Engineer: What surface does the binder cover on this helix-turn-helix domain from Frankia?

Analyst: It covers a patch of strands, helices and a loop, where small nonpolar residues lie among arginines and an aspartate. Every structure and outcome we discuss is a computed prediction, with no measurement behind it.

Engineer: The target sequence is: MADVDVVEAVPGDLVPRAAIPDRWPVITARMARRLTSERRIPSWTVGRRVFVSAGDVESWLAACRRPAA

The starting binder, a nanobody numbered sequentially along its chain, is: QVQLVESGGGLVQAGDSLTLSCAASGRIDSSYVFGWFRQHPGKEREFVASIFWAVRYTYYADSVKGRFTISRDDVKNMVYLQMNSLKPEDTAVYYCAASDSDGSPSRSENYEYWGQGTQVTVSS

Computed backbone of the complex, before any changes:
């Protein structure tokens, strides 16, 4: 994404990818890795650790919703 | 190689506070996560709390949330567990653990390094 305004501050709600299954049990460790490796949500790398925004995970989960008829 | 040494355990009364310390030495960098686990007699180790070194992300087991606080001192390479409002159910051997793997910090099998444990006994 080429953002004119996105020297965005690192989000204040970062969650280590390793911790995603603990916080959202519906997301397996394999899915958490795929979310970042397939760039389905934004991620940040600090050293050897990958992080995501909690808000981005929750938005991704909300997009999985299938409304009832 | 990482070495971990716990201290601060002891006998206390219900309602008391106690702080556990974990001295970490060896090859530690910002990729590490540190955890506290506890083991009741005859049971498997259970997760208590974790803290990531790269960012200050903490996570707690439901049974201790609001009563226990995990923290760290980057200069001294210390990890702490402040335990408040202790209950007899908190009686266990407490272990400090460390990992640089990408596995869940709440699962004991994902930690490569373990301390010897320190006994905490809470009398009613």
């Amino acid at each position: 994404m080429a953002d004119v305004d996105v020297v965005e501050a690192v989000p204040g709600d970062l969650v280590p990818r390793a911790a995603i299954p603990d916080r959202w049990p519906v997301i397996t460790a394999r899915m958490a890795r795929r979310l970042t490796s397939e760039r389905r949500i934004p991620s940040w790398t600090v050293g050897r650790r990958v992080f995501v925004s909690a808000g981005d995970v929750e938005s991704w989960l909300a997009a999985c919703r299938r409304p009832a008829a | 190689q990482v070495q971990l040494v716990e201290s601060g355990g002891g006998l206390v009364q219900a309602g008391d506070s106690l702080t556990l310390s974990c001295a970490a030495s060896g090859r530690i960098d910002s990729s590490y996560v540190f955890g506290w686990f506890r083991q009741h007699p005859g049971k498997e180790r259970e997760f208590v709390a974790s803290i990531f070194w790269a960012v200050r992300y903490t996570y707690y087991a439901d049974s201790v949330k609001g009563r226990f606080t995990i923290s760290r001192d980057d200069v001294k390479n210390m990890v702490y567990l402040q335990m408040n409002s202790l209950k007899p159910e908190d009686t266990a051997v407490y272990y400090c653990a460390a990992s640089d793997s990408d596995g869940s910090p709440s699962r004991s099998e994902n930690y490569e390094y373990w301390g010897q444990g320190t006994q905490v006994t809470v009398s009613s």

How do they meet?

Analyst: The binder's CDR2 lies across the target's Val15, Pro16, Ala19 and Phe51. CDR1 touches the target's Arg48 and Arg49, and CDR3 reaches those arginines as well as Arg17, Ala18, Ala19 and Asp22.

Engineer: What does the replacement P105H do in CDR3?

Analyst: It underperforms the starting design in silico. The binder's Pro105 rests against the target's helical Ala18 and Ala19, whereas the histidine variant has no reliable placement. A compact ring that stiffens the loop probably suits this spot better than a larger, polar one.

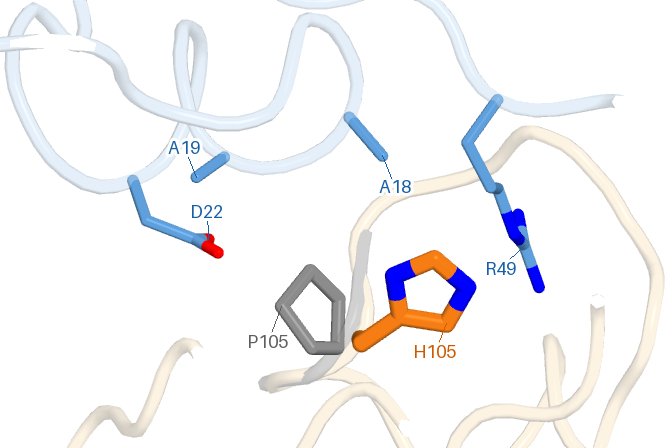
P105H near the target's Ala18, Ala19, Asp22 and Arg49, with the old side chain gray, the new one orange and target residues blue. These views use one predicted model apiece and draw its polar contacts as dashes; the description keeps to bonds found in a majority of the models.

Engineer: And A54M+Y57W+D102A?

Analyst: This step underperforms in silico. Originally, CDR2's Ala54 touches the target's Phe51, its Tyr57 covers Val15, Pro16 and Ala19, and CDR3's Asp102 forms a salt bridge with Arg17. The variant's position is uncertain. Added bulk or the lost charge could be responsible, but the effects cannot be separated.

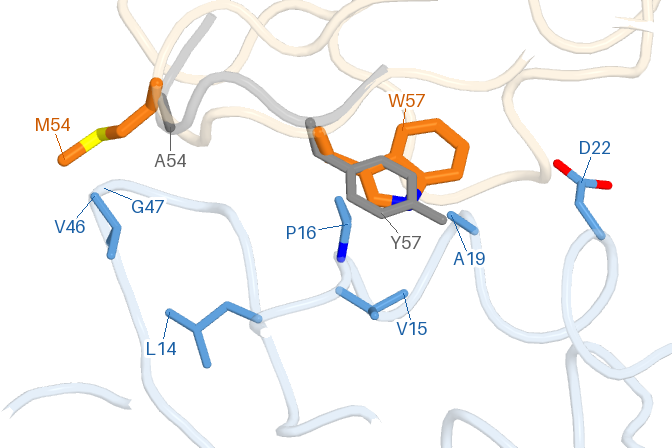
Y57W and A54M laid onto the earlier design's pose, near the target's Val15, Pro16, Ala19 and Val46.

Engineer: How does S31A+S99N+S104N compare?

Analyst: In silico, it underperforms the start. CDR1's Ser31 lies against the target's Arg48, and both it and CDR3's Ser99 hydrogen-bond through their backbones to Arg49. The binder's Ser104 hydrogen-bonds to the target's Asp22. No dependable pose emerges for the variant, so which interaction suffers is unclear.

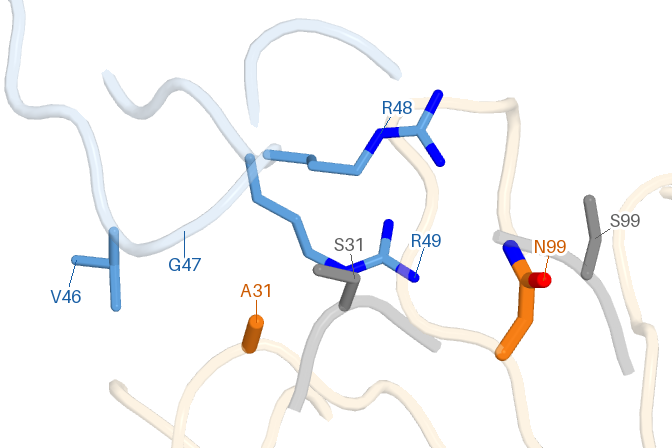
S31A and S99N beside the target's Val46, Gly47, Arg48 and Arg49.

Engineer: What about F52G+V55G+S99A?

Analyst: It underperforms by a wide margin in silico. In CDR2, Phe52 contacts the target's Pro16, Ala18 and Arg49, while Val55 meets Phe51. Glycines remove both side chains and may loosen the loop, plausibly explaining why no convincing complex forms in the prediction. Losing the hydroxyl of the binder's Ser99 may contribute too.

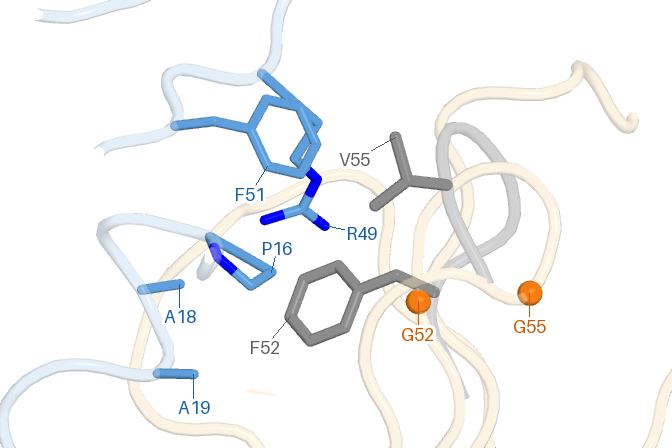
F52G and V55G laid onto the earlier design's pose, near the target's Pro16, Ala18, Arg49 and Phe51.

Engineer: What happens with D100G alone?

Analyst: The variant underperforms in silico. CDR3's Asp100 makes a salt bridge with Arg48 in the target's loop, and with glycine the binder cannot be placed with confidence. The charge pairing likely matters, although glycine's flexibility could also be a cost.

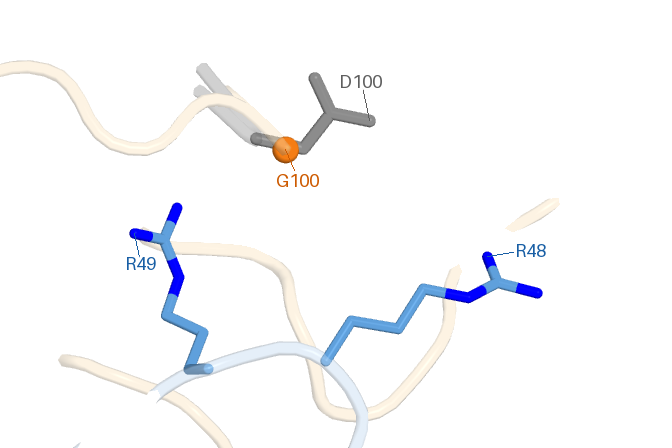
D100G beside the target's Arg48 and Arg49.

Engineer: And V33A+R56S+S106D?

Analyst: That combination underperforms in silico and leaves the pose unresolved. CDR1's Val33 only grazes the target's Arg49, and CDR2's Arg56 has no lasting contact. CDR3's Ser106, however, hydrogen-bonds to the target's Asp22. An aspartate there would bring like charges together, a plausible cause that this step does not isolate.

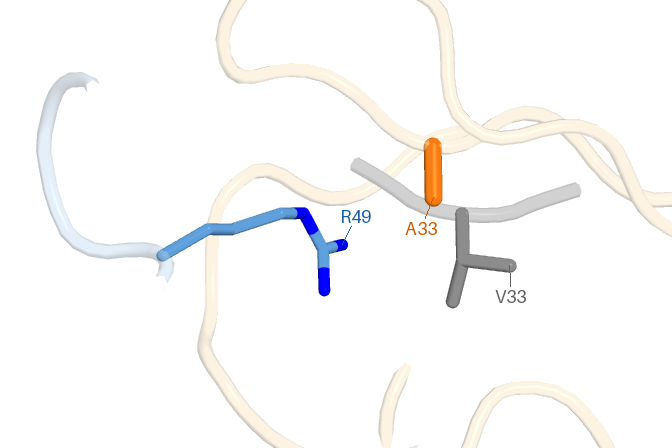
V33A near the target's Arg49.

Engineer: How does S30L+S31N+S108A fare?

Analyst: It outperforms the start in silico and becomes the best design so far. In CDR1, Leu30 reaches the target's Val46, where serine had no steady partner. Asn31 keeps the old contacts with Arg48 and Arg49, and its amide adds a hydrogen bond to the Arg48 backbone. CDR3's position 108 stays clear of the target, and the binder's Phe52 loses touch with Ala18. Either new contact might explain the gain.

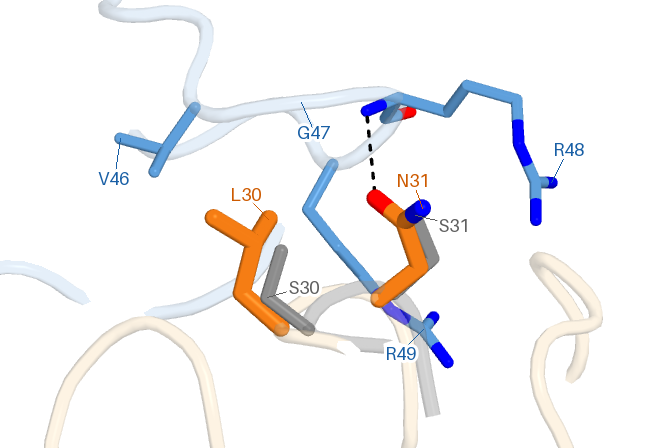
S31N and S30L beside the target's Val46, Gly47, Arg48 and Arg49.

Engineer: With those carried forward, what does S104V do?

Analyst: In silico it outperforms the best design so far, so valine stays. CDR3's Ser104 gives up its hydrogen bond to the target's Asp22, and Val104 nestles against Pro21 instead. The binder's Ser106 gains a backbone hydrogen bond to Asp22, and its Phe52 picks up Ala19, while Ala54 loses a contact with Val46. The trade seems to work because valine covers a nonpolar ring while the aspartate still has partners.

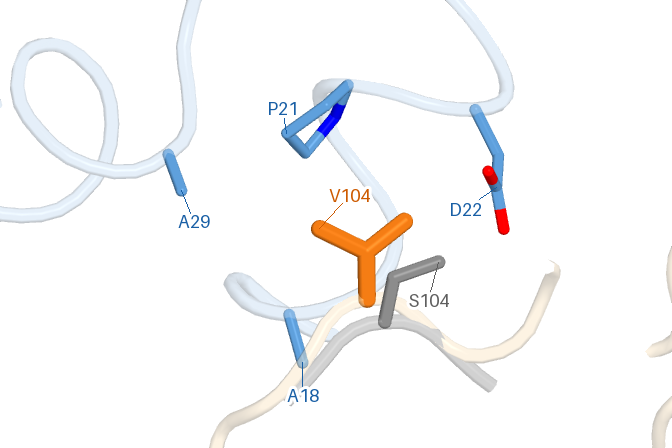
S104V among the target's Ala18, Pro21, Asp22 and Ala29.

Engineer: What comes of adding L30M+A54L+D102N?

Analyst: The result underperforms the Val104 design in silico. The binder's Met30 still meets the target's Val46, and Leu54 adds Val46 to its Phe51 contact. But Asp102, which in that design pairs with both Arg17 and Arg33, becomes a neutral asparagine that only brushes Ala18, Arg48 and Arg49. The binder's Pro105 also slips off Ala18. The lost salt bridges may outweigh the extra CDR2 contacts.

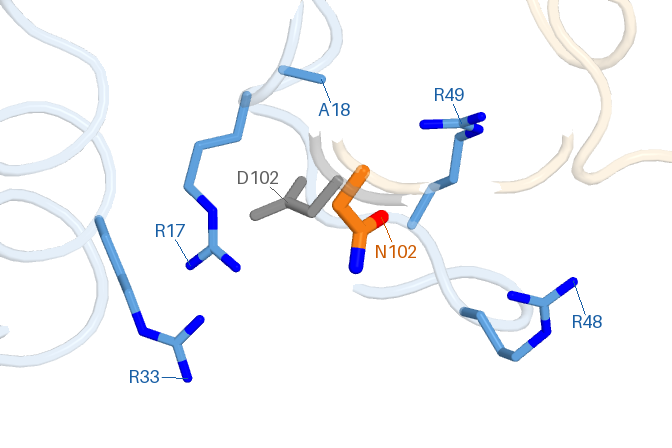
D102N among the target's Arg17, Ala18, Arg33, Arg48 and Arg49.

Engineer: And L30K+F52D+A54V?

Analyst: This step underperforms heavily in silico. The binder's Lys30 leaves the target's Val46, while Val54 stays on Phe51. Asp52 keeps Pro16 and gains a salt bridge with Arg49, but loses the phenylalanine's contact with Ala19. Elsewhere, the binder's Asn31 lets go of Arg48, and Ser101 loses its backbone hydrogen bond to Arg49. The new charge pair and some added CDR2 contacts apparently cannot repay those losses.

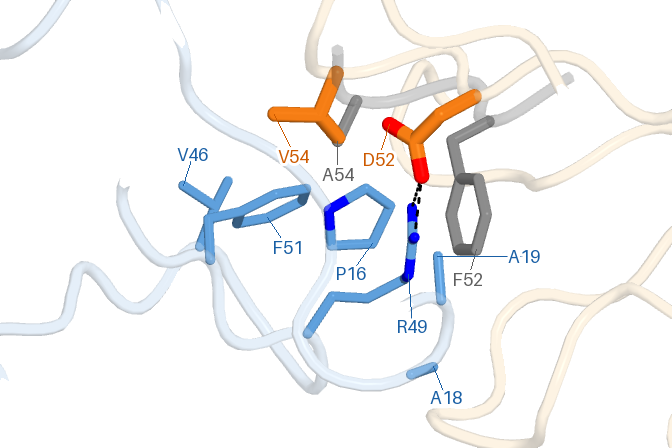
F52D and A54V near the target's Pro16, Ala19, Arg49 and Phe51.

Engineer: Where does Y57F+D102V+V104F land?

Analyst: It underperforms sharply in silico, with no trustworthy pose. The binder loses the hydroxyl of Tyr57, which lies over the target's Val15, Pro16 and Ala19, along with the charge facing Arg17 and Arg33. It also puts a large ring where valine meets Pro21. Lost attraction and crowding are both possible, and the tyrosine replacement cannot be judged separately.

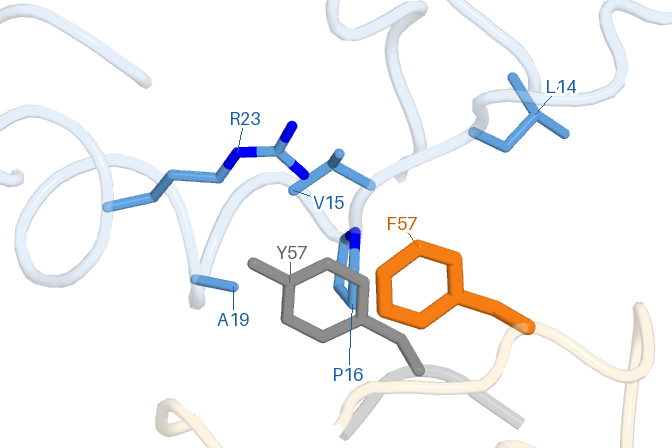
Y57F near the target's Leu14, Val15, Pro16, Ala19 and Arg23.

Engineer: What about D102E+G103F+V104W, all in CDR3?

Analyst: In silico, the variant underperforms by a long way, and its placement is unreliable. Glutamate keeps the charge that pairs with the target's Arg17 and Arg33 but lengthens its reach. The binder's Gly103, which skims Ala18, and Val104, against Pro21, both become bulky aromatics. The loop may be unable to fit them against the helices.

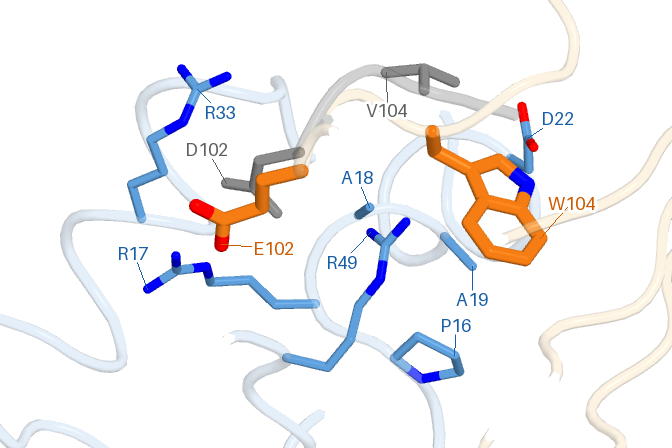
V104W and D102E laid onto the earlier design's pose, near the target's Arg17, Ala18, Asp22 and Arg33.

Engineer: How does V55I+Y59F+S101Q do?

Analyst: It outperforms the best design so far in silico, and all three replacements carry forward. CDR2's Ile55 keeps the target's Phe51 and extends to Leu14. Phe59 still lies against Asp22, without the tyrosine's hydrogen bond to that residue's backbone. CDR3's Gln101 retains serine's backbone hydrogen bond to Arg49. Wider nonpolar coverage is a reasonable explanation, though no replacement earns individual credit.

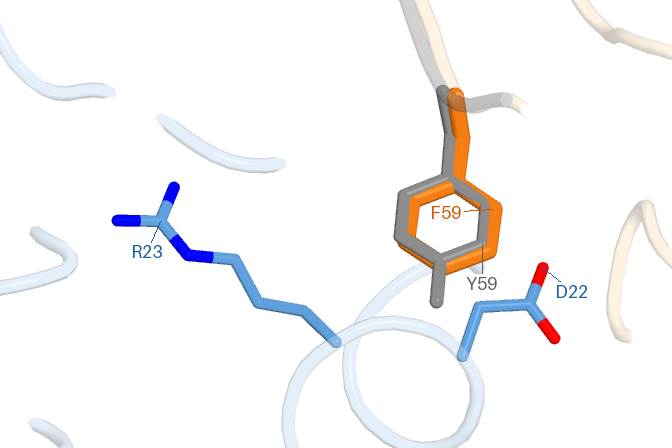
Y59F beside the target's Asp22 and Arg23.

Engineer: From there, what does F59M do?

Analyst: Methionine underperforms phenylalanine in silico. It still touches the target's Asp22, but the binder's Phe52 and Tyr57 both lose Ala19, even as Ala54 gains Val46. A rigid ring at 59 may help hold the neighboring aromatics in place.

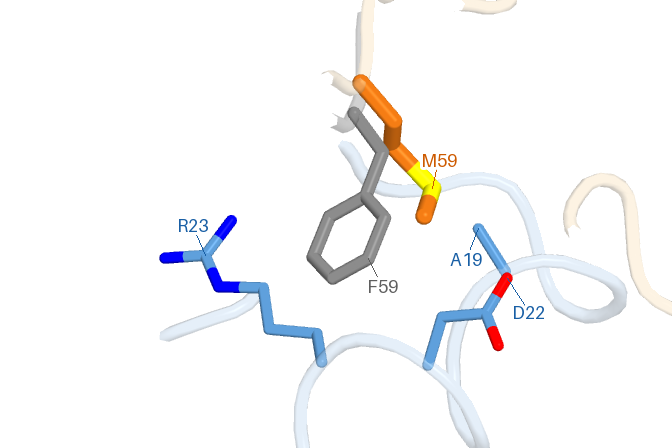
F59M near the target's Ala19, Asp22 and Arg23.

Engineer: And Y57K?

Analyst: It underperforms markedly in silico. Tyr57 spans the target's Val15, Pro16 and Ala19. Lysine keeps only Pro16 of these, adding a hydrogen bond to the Leu14 backbone. The binder's Phe59 shifts from Asp22 to Pro16 and Ala19, and Phe52 loses Ala19. A thin, charged chain seems a poor substitute for a broad ring on this nonpolar patch.

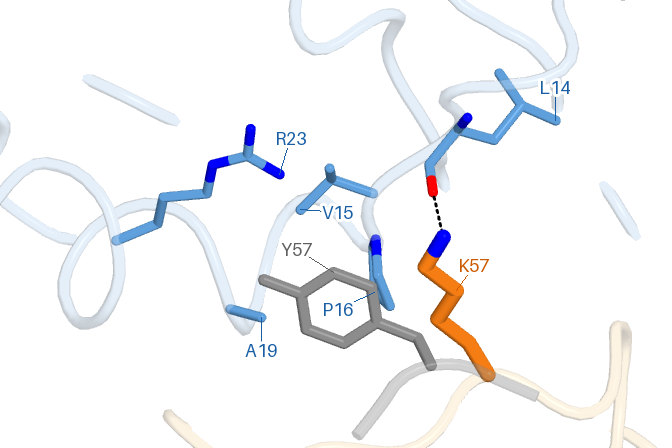
Y57K near the target's Leu14, Val15, Pro16, Ala19 and Arg23.

Engineer: What does L30S do, restoring the original residue?

Analyst: It roughly matches the best design so far in silico, and leucine is retained. Serine loses the target's Val46 and only just reaches Arg49. That leucine contact therefore looks dispensable here, which hints that Asn31 mattered more when they arrived together.

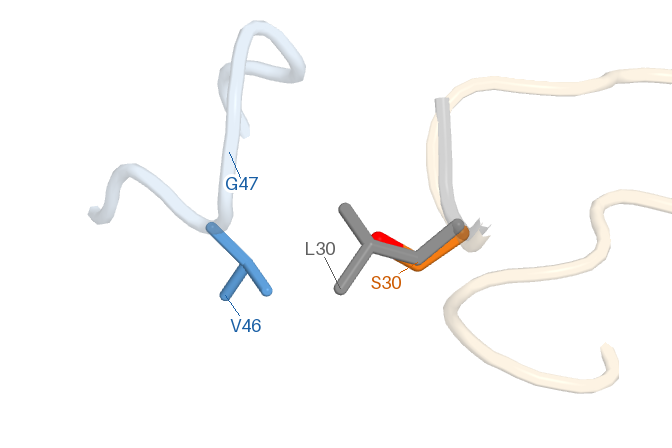
L30S beside the target's Val46 and Gly47.

Engineer: Which design is best overall?

Analyst: The one carrying S30L+S31N+V55I+Y59F+S101Q+S104V+S108A. It far outperforms the start in silico, with a confidently predicted interface. Its sequence is: QVQLVESGGGLVQAGDSLTLSCAASGRIDLNYVFGWFRQHPGKEREFVASIFWAIRYTFYADSVKGRFTISRDDVKNMVYLQMNSLKPEDTAVYYCAASDQDGVPSRAENYEYWGQGTQVTVSS

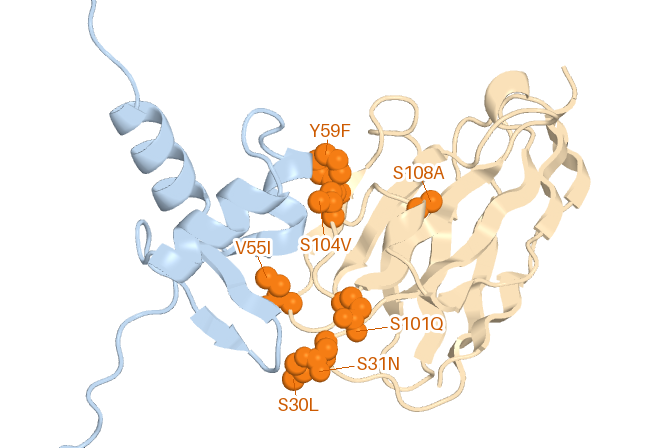
The whole final complex, with the target pale blue, the binder pale orange and side chains that differ from the start as orange spheres.

Engineer: So what does this target want from a binder?

Analyst: The predictions favor nonpolar cover flanked by acidic and hydrogen-bonding partners. In CDR2, they favor aromatic rings at 52 and 57 over the target's Pro16 and Ala19, and another at 59 against Asp22. The best design also sets Ile55 against Leu14 and Phe51. In CDR3, the favored residues are compact Val104 and Pro105 against the target's Pro21, Ala18 and Ala19, with Asp100 facing Arg48, Asp102 facing Arg17, and Ser106 bonding to Asp22. The binder's Asn31 and the backbone at 101 hydrogen-bond to the Arg48 and Arg49 stretch, while position 30 accepts leucine or serine.

Single replacements argue against histidine at 105, glycine at 100, methionine at 59 and especially lysine at 57. With less certainty, because they come in combinations, the predictions also disfavor removing the ring at 52, neutralizing 102, placing an acid at 106 and crowding 103 and 104 with large aromatics.